A phenylalanine on a strand of the target, an IPExxxVDY family protein from Flavobacterium, lay at the heart of the site, with other hydrophobic side chains nearby and polar loops around them. The binder was a helical miniprotein of 88 residues. All structures and effects on binding described here were computed, and none was measured.

Target sequence: MLDEILQQGHLVLIEDYQFQDGNGSKDKFLIVLNRNDEFAYIIHTLTTSQNKLSLPSDNFGCLVTENIPYFFIQKNTALGENQFSFDKDTFIFFRNNVRKENLASFLKYDESNIVLKEKLPKQFLKRLLKCMLKSNFIDLNIEKELIKIKDQL

Starting binder sequence: NEAEAFIAFLREGIQAYREDPENPGKAQFAFIVIGAYLLESPDEAEKEQVRQELIAQGIDPDALKLNSDEEELGRDVIEAVRDQLAQQ

Folding the sequences together gives this model.
Amino acid sequence: MLDEILQQGHLVLIEDYQFQDGNGSKDKFLIVLNRNDEFAYIIHTLTTSQNKLSLPSDNFGCLVTENIPYFFIQKNTALGENQFSFDKDTFIFFRNNVRKENLASFLKYDESNIVLKEKLPKQFLKRLLKCMLKSNFIDLNIEKELIKIKDQL
Amino acid sequence: NEAEAFIAFLREGIQAYREDPENPGKAQFAFIVIGAYLLESPDEAEKEQVRQELIAQGIDPDALKLNSDEEELGRDVIEAVRDQLAQQ
């Protein structure tokens, strides 16, 4: 079950995602960037939804404001063959948000709380990785792995 | 000062939208960052600078109410901007 869900390019909803300090739980979407079965971990990133001040658009991509890169996904944009879309404009910001996490840590979630929403196309994943690598927010060891992944796509 | 950096964020976002209305992401990102700054900063004079810039752009500062996800994002970006300023 988790093995089929936590695969590269999967957009996964984790209901009641628990932050380290236990200060509230939230439903979070994560995008699996890589899976390493030899050392039993994934590298992933979390998404953040915008609330009220939506403006019309039909796209996604890398944006840079004042030398700070981030990834934008407009609401109602179908992201893959399952036609999943966010119902709100969504950003991915990379500071403190690109994580290496042991596969065993996901066993604490009930199966009904980990939901595969989409298998993202490789071109989406490549755009996201290229954007992420523009930043200086990524730990060097993670950055080296991300470069390999981008080059393999 | 710090307010000037966030005003630059706002101006770039708004200008990008005016030049290309099909690409609203920079404006939306800037609104999240500015909304979080108005909630977080203890410096009322700098917050007033930011409020006056919003008004000059035709934006009601009170319309920038954030949900908890947006507050988290805005806080992370504010810290990134502060780190950049501290290294100059």

In the starting model, the binder's second helix rested on the target's Phe91, and its first helix lay along the target's Thr65, Glu66 and Ile68. Its fourth helix covered the target's Phe93 and formed salt bridges with the target's Lys26, Lys28 and Arg95. This design was the first running best, and each variant was built on and compared with the running best of the moment.

The first variant combined Pro24→Ile and Gln28→His in the second helix with Glu70→Leu and Glu79→Trp in the fourth, and it ranked far worse. Originally, Pro24 had touched the target's Leu55 and Ser57, Gln28 and Glu70 had hydrogen-bonded to its Asp89 and Asn51 backbone respectively, and Glu79 had paired with its Arg95. The variant could not be placed reliably on the target, so no single substitution could be blamed.

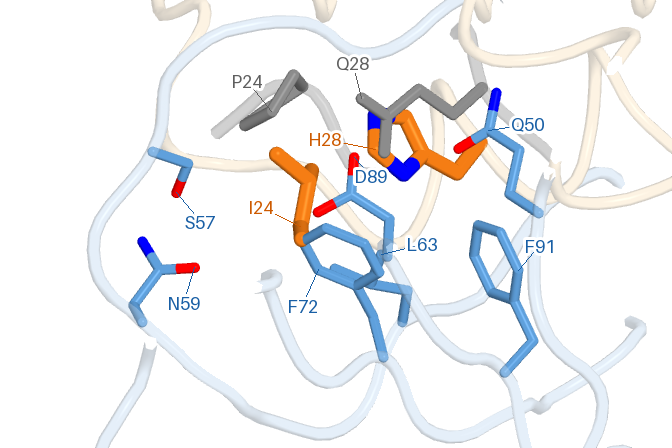
Gln28→His and Pro24→Ile on the earlier pose near the target's Ser57, Asp89 and Phe91, with old side chains gray, new ones orange and target residues blue. These views use one predicted model apiece and draw its polar contacts as dashes; the text goes by what most predictions agree on, which may be fewer bonds.

Glu70→Lys alone was predicted to diminish binding greatly. The glutamate had lain against the target's Gln50 and bonded to the backbone of its Asn51, whereas the lysine variant had no dependable binding geometry. A carboxylate accepts hydrogen bonds and a lysine side chain donates them, so this target loop may have needed an acceptor.

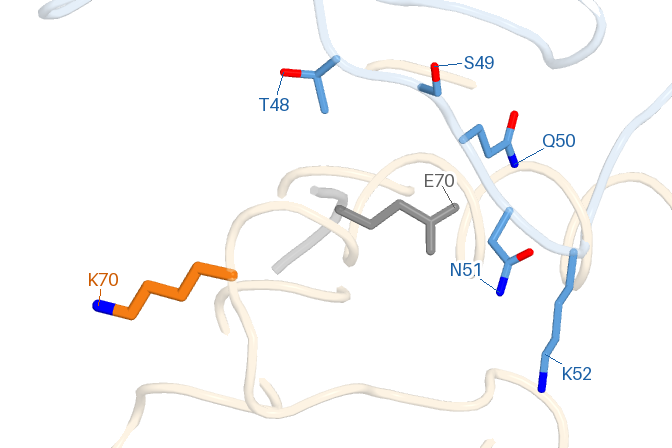
Glu70→Lys on the earlier pose, beside the target's Ser49, Gln50 and Asn51.

With Glu22→Ala and Asn67→Asp in loops, Gln28→Ala in the second helix and Val81→Ile in the fourth, the modelled interface improved greatly. Ala28 kept contact with the target's Phe91 but gave up the glutamine's other partners, including Asp89. Ile81, larger than valine by one carbon, settled against the target's Ile68, which valine had only grazed. Ala22 lost a backbone hydrogen bond to the target's Ser57, Asp67 stayed peripheral, and the binder's Glu79 lost its salt bridge. Less crowding at 28 and fuller packing at 81 were plausible benefits, though neither was isolated. All four substitutions passed into the new running best.

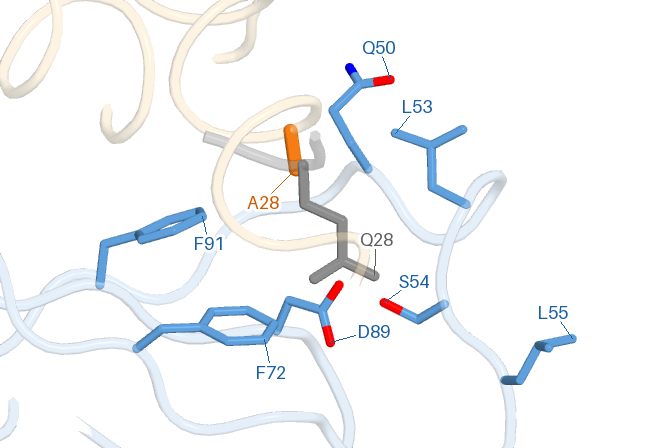
Gln28→Ala with the target's Gln50, Phe72, Asp89 and Phe91.

Lys65→Ser, in a binder loop, was expected to give a much weaker binder. The lysine had used its backbone to hydrogen-bond to the target's Gln50, and with serine no trustworthy complex emerged. Since serine has the same backbone groups, the contacts did not explain the result.

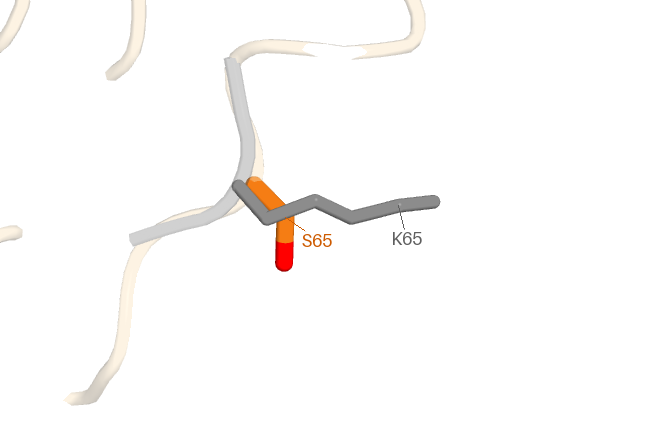
Lys65→Ser on the earlier pose, with no target residue near enough to be drawn.

The modelled interface deteriorated sharply with Phe29→Thr in the second helix. The phenylalanine had nestled against the target's Tyr70 and Phe91, while the threonine variant's position on the target was uncertain. A short, polar side chain probably could not fill the space beside those rings, and a beta-branched one is also less suited to a helix.

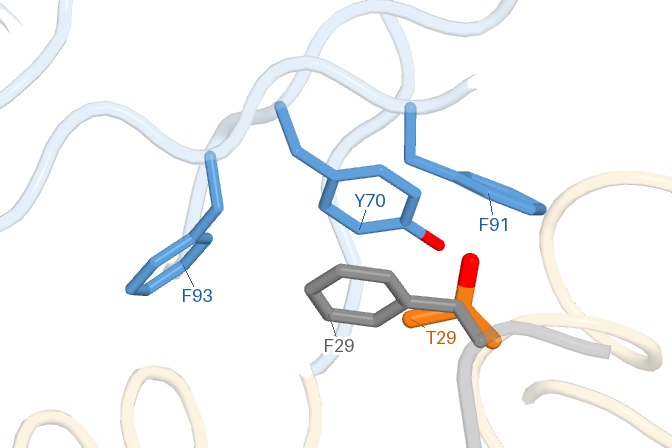
Phe29→Thr with the target's Tyr70, Phe91 and Phe93.

Pro24→Gly, near the start of the second helix, was predicted to boost binding. In the running best, the proline had leaned on the target's Leu53 and Ser54. Glycine instead formed a backbone-to-backbone hydrogen bond with the target's Pro56, while the binder's Tyr17 gained contact with the target's Leu55 and its Asp69 with the target's Thr47. Replacing proline frees a backbone NH, and the lack of a side chain probably let the two chains approach closely. This variant became the running best.

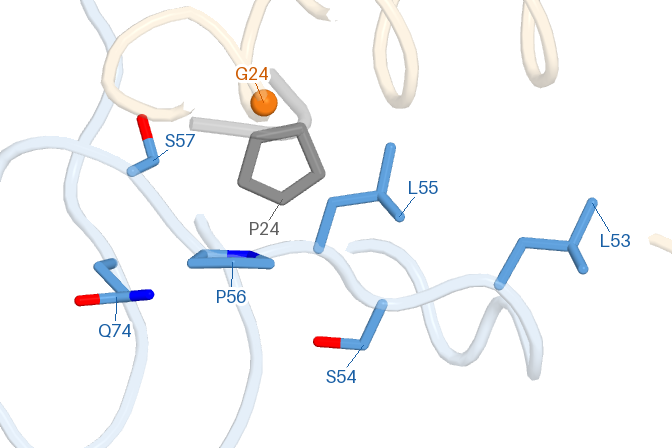
Pro24→Gly beside the target's Leu53, Ser54 and Pro56.

Lys26→Arg, in the binder's second helix, ranked about the same. Like lysine, arginine lay against the target's Leu63 and hydrogen-bonded to its Val64 backbone. Both offer a long aliphatic stem tipped with a donor, which apparently sufficed. The running best kept lysine.

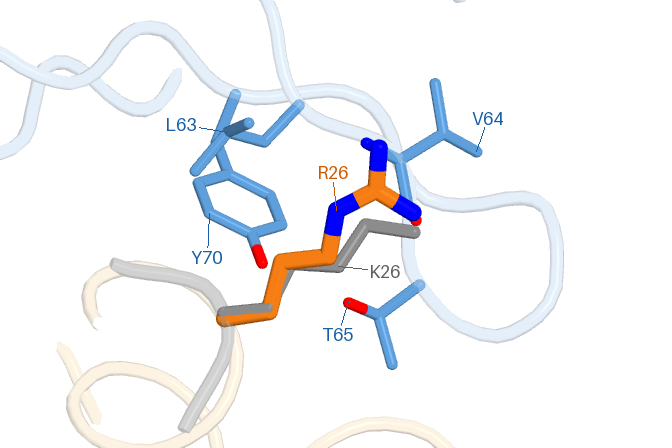
The binder's Lys26→Arg with the target's Leu63 and Val64.

A variant carrying Phe9→Ile and Tyr17→Lys in the first helix, Ala22→Glu in the following loop and Leu73→Phe in the fourth helix ranked far worse. Ile9 no longer reached the target's Ile68, and Lys17 kept the target's Leu55 but lost Pro56. The backbone bond at 22 moved from the target's Asp58 to Ser57, and Phe73 traded the target's Leu46 for Thr48. Removing aromatic surface from one helix while adding bulk to another may have spoiled the fit, but the effects could not be separated.

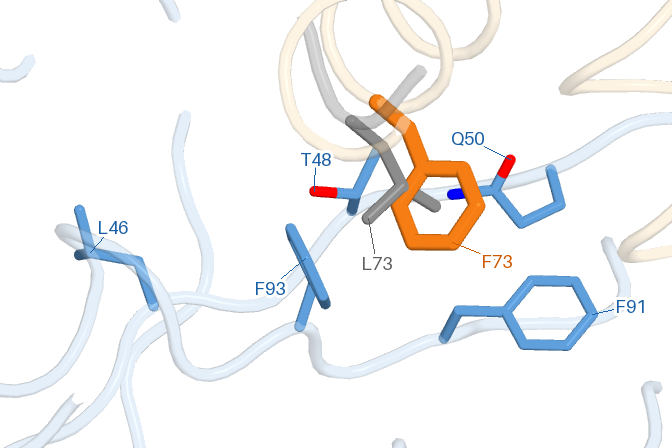
Leu73→Phe among the target's Leu46, Thr48, Phe91 and Phe93.

Pro21→Phe, in the loop before the second helix, was predicted to diminish binding substantially. Proline had only brushed the target's Pro56 and Ser57, and phenylalanine found no consistent partner. Elsewhere the binder's Asp69 and Leu73 lost the target's Thr47 and Leu46, respectively. The proline's own contacts explained little, so its rigidity may have mattered by shaping the loop.

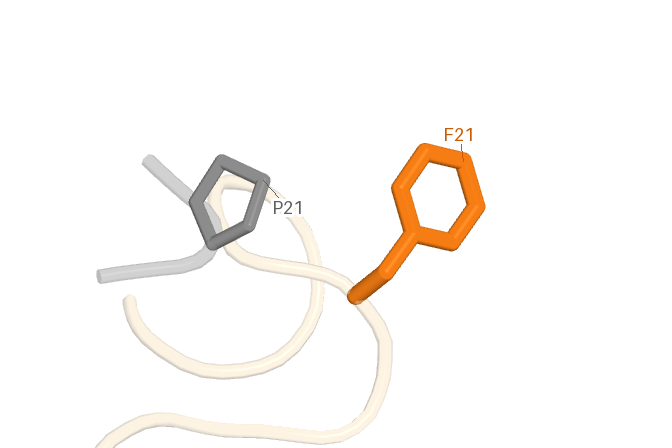
Pro21→Phe with the earlier binder laid onto the new pose and no target residue within drawing range.

A much weaker binder was expected from Leu73→Tyr. Leucine had fitted among the target's Leu46, Phe91 and Phe93. Tyrosine retained the phenylalanines but met Thr48 in place of Leu46, suggesting that a long, flat ring suited this hydrophobic space less well than a compact, branched side chain.

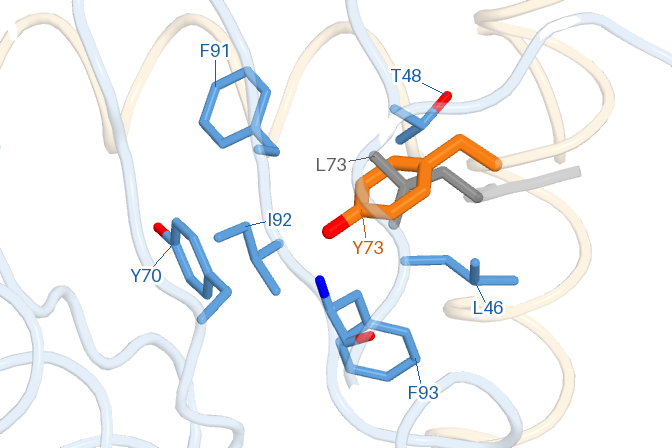
Leu73→Tyr with the target's Leu46, Thr48, Phe91 and Phe93.

Glu12→Asn, in the first helix, left predicted binding essentially unchanged. The glutamate had touched the target's Thr65 and bonded to the Glu66 backbone, despite lying near that residue's negative charge. Asparagine removed the like-charge pairing and still hydrogen-bonded to Glu66, so the repulsion was perhaps minor or its relief was offset. The running best retained Glu12.

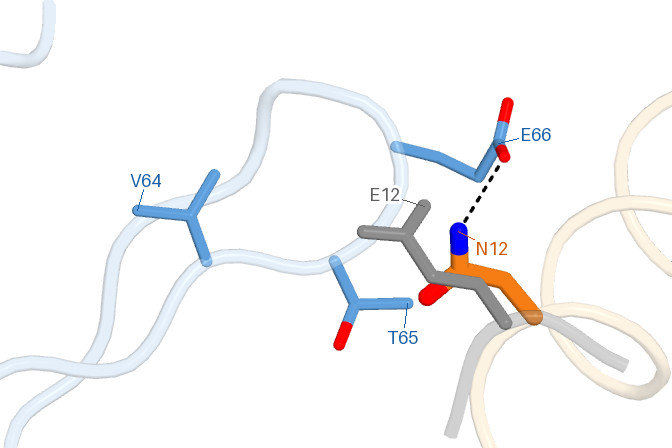
Glu12→Asn beside the target's Thr65 and Glu66.

Ile32→Phe, in the second helix, ranked worse. Isoleucine had contacted the target's Ser49 and Phe91, but the new ring lay against Gln50 instead. The binder's Leu73 also lost the target's Phe91, and its Glu72 lost the salt bridge to the target's Lys28. The larger side chain seemed to disturb the packing around it.

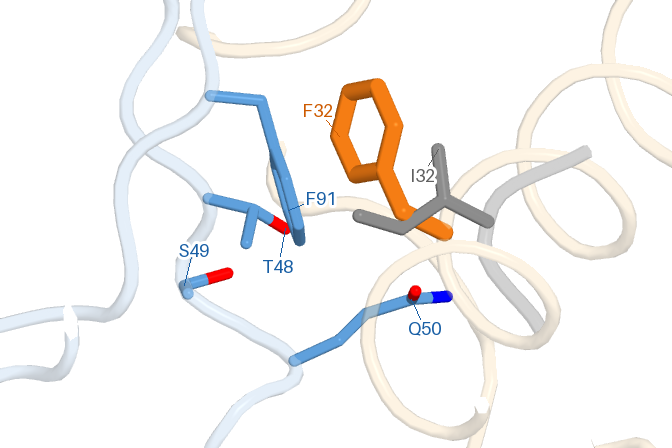
Ile32→Phe with the target's Ser49, Gln50 and Phe91.

When Tyr17→Thr, Lys26→Pro, Ala28→Leu and Glu70→Ile were made together in the binder, the modelled interface deteriorated greatly. Thr17 lost the tyrosine's hold on the target's Leu55 and Pro56, and Pro26 lost the hydrogen bond to its Val64. Ile70 could not reproduce the glutamate's bonds, which in the running best went to the target's Ser49 and Gln50 backbone. The binder's Glu72 also lost its salt bridges. Leu28 did add contacts with the target's Leu53, Leu55 and Asp89, but any benefit was apparently outweighed.

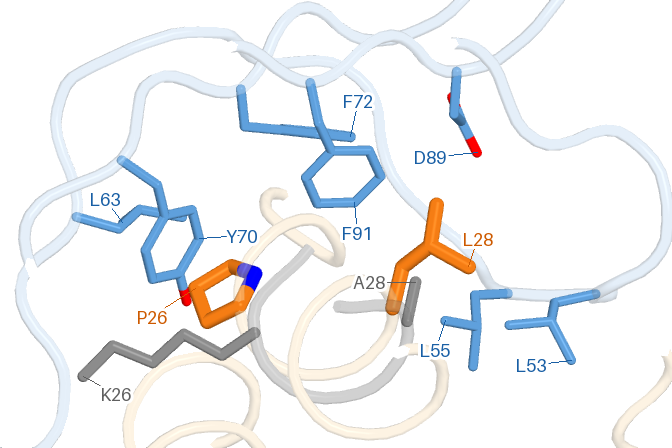
The binder's Lys26→Pro and Ala28→Leu with the target's Leu53, Leu55, Leu63 and Phe91.

Leu73→Phe, this time on its own, was predicted to diminish binding greatly. Like tyrosine, it exchanged the target's Leu46 for Thr48, and the neighboring binder residues Asp69, Glu70 and Glu72 each lost a contact. Because phenylalanine has no hydroxyl, ring size and shape were the likelier problem for both aromatics. This substitution could also have accounted for the outcome of the earlier combination that contained it.

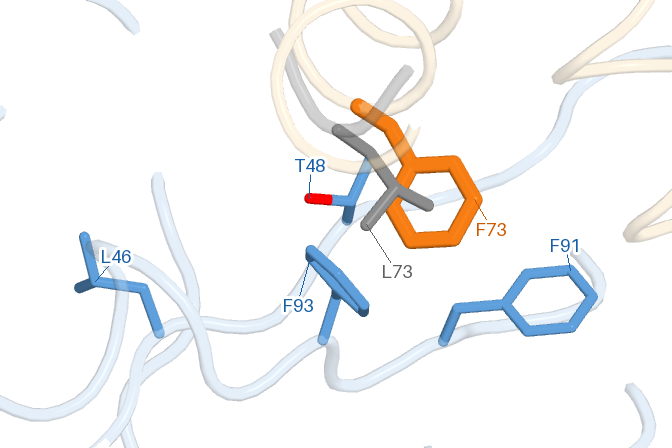
Leu73→Phe alone, with the target's Leu46, Thr48, Phe91 and Phe93.

Ala8→Arg in the first helix, joined by Glu70→Lys, Leu73→Ala and Asp76→Lys in the fourth, was expected to yield a far weaker binder. Ala8 had scarcely reached the target's Glu66, but Glu70 had bonded to its Ser49, and Leu73 and Asp76 had rested on its Phe93. No credible binding arrangement was found for the variant. Lysine at 70 had already fared poorly alone, and shrinking Leu73 may have left a cavity as well.

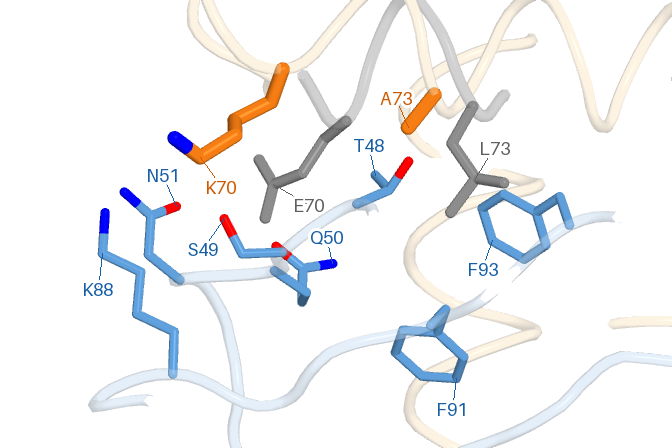
Glu70→Lys and Leu73→Ala with the target's Ser49, Gln50, Phe91 and Phe93.

The combination of Tyr17→Leu, Gly25→Leu, Val77→Ile and Ala80→Tyr ranked far worse. Leu17 lost steady contact with the target, while Leu25, replacing a barely engaged glycine in the second helix, pressed on the target's Leu55, Phe72 and Phe91. In the fourth helix, Ile77 stayed on the target's Phe93, and Tyr80 extended alanine's reach to the target's Ile68, Pro69 and Arg95. However, the whole binder shifted, with its Phe9 and Glu12 leaving the target's Thr65. The added bulk may have pushed the first helix out of place.

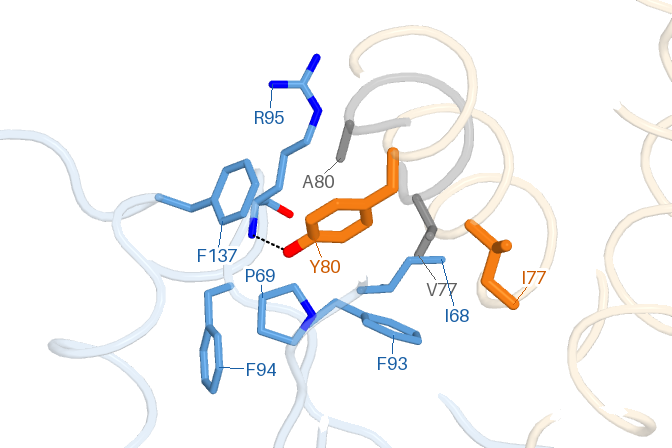
Ala80→Tyr and Val77→Ile with the target's Ile68, Phe93, Arg95 and Phe137.

Glu12→Lys, Gly24→Glu, Glu70→Gln and Asp83→Trp together were predicted to diminish binding severely. Lys12 gained a salt bridge to the target's Glu66, but Glu24 lost the backbone bond to the target's Pro56 and brought a negative charge near its Asp89. Gln70 only skimmed the target's Gln50, and Trp83, in the fourth helix, swapped a salt bridge to the target's Arg95 for contact with Phe137. The new charge pair evidently did not compensate, although the individual costs remained unknown.

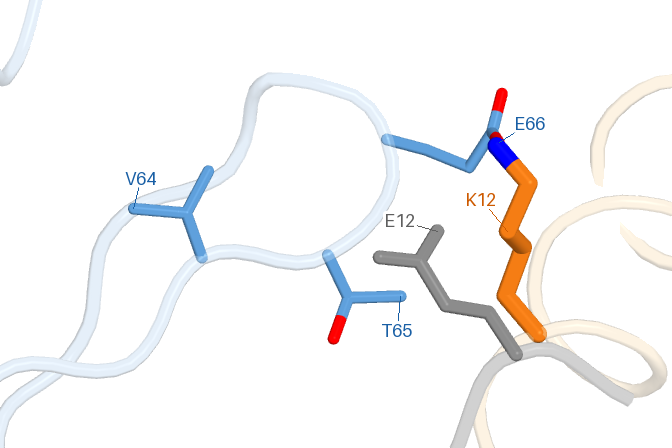
Glu12→Lys beside the target's Val64, Thr65 and Glu66.

The best design overall carried Glu22→Ala, Pro24→Gly, Gln28→Ala, Asn67→Asp and Val81→Ile. It ranked far better than the start, and its interface was modelled with confidence.

Final binder sequence: NEAEAFIAFLREGIQAYREDPANGGKAAFAFIVIGAYLLESPDEAEKEQVRQELIAQGIDPDALKLDSDEEELGRDVIEAIRDQLAQQ

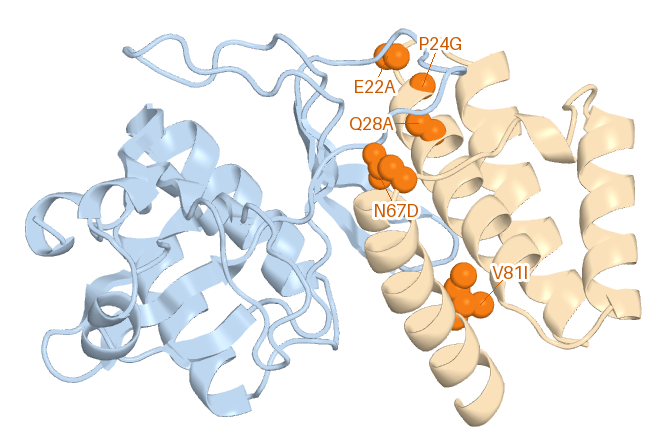
The final complex, with the target pale blue, the binder pale orange and the side chains that differ from the start shown as orange spheres.

The predictions favored a binder that covered the target's Phe91 and Phe93 with closely fitted hydrophobic side chains: an aromatic ring at binder position 29, isoleucine at 32 and leucine at 73. They also favored glycine at 24 for backbone pairing with the target's Pro56, proline at 21, lysine at 65, and glutamate at 70 facing the target's Ser49 and Gln50. Lysine or arginine served at binder position 26, and glutamate or asparagine at 12. Ala28, Ile81, the aromatics at 9 and 17, and the acidic binder residues 69, 72 and 83 opposite the target's basic side chains belonged to the preferred interface, though none was tested singly. The changes to avoid were rings at 21, 32 or 73, a small polar residue at 29 or 65, a positive charge at 70, and probably any bulk that gained local contacts while displacing the rest of the binder.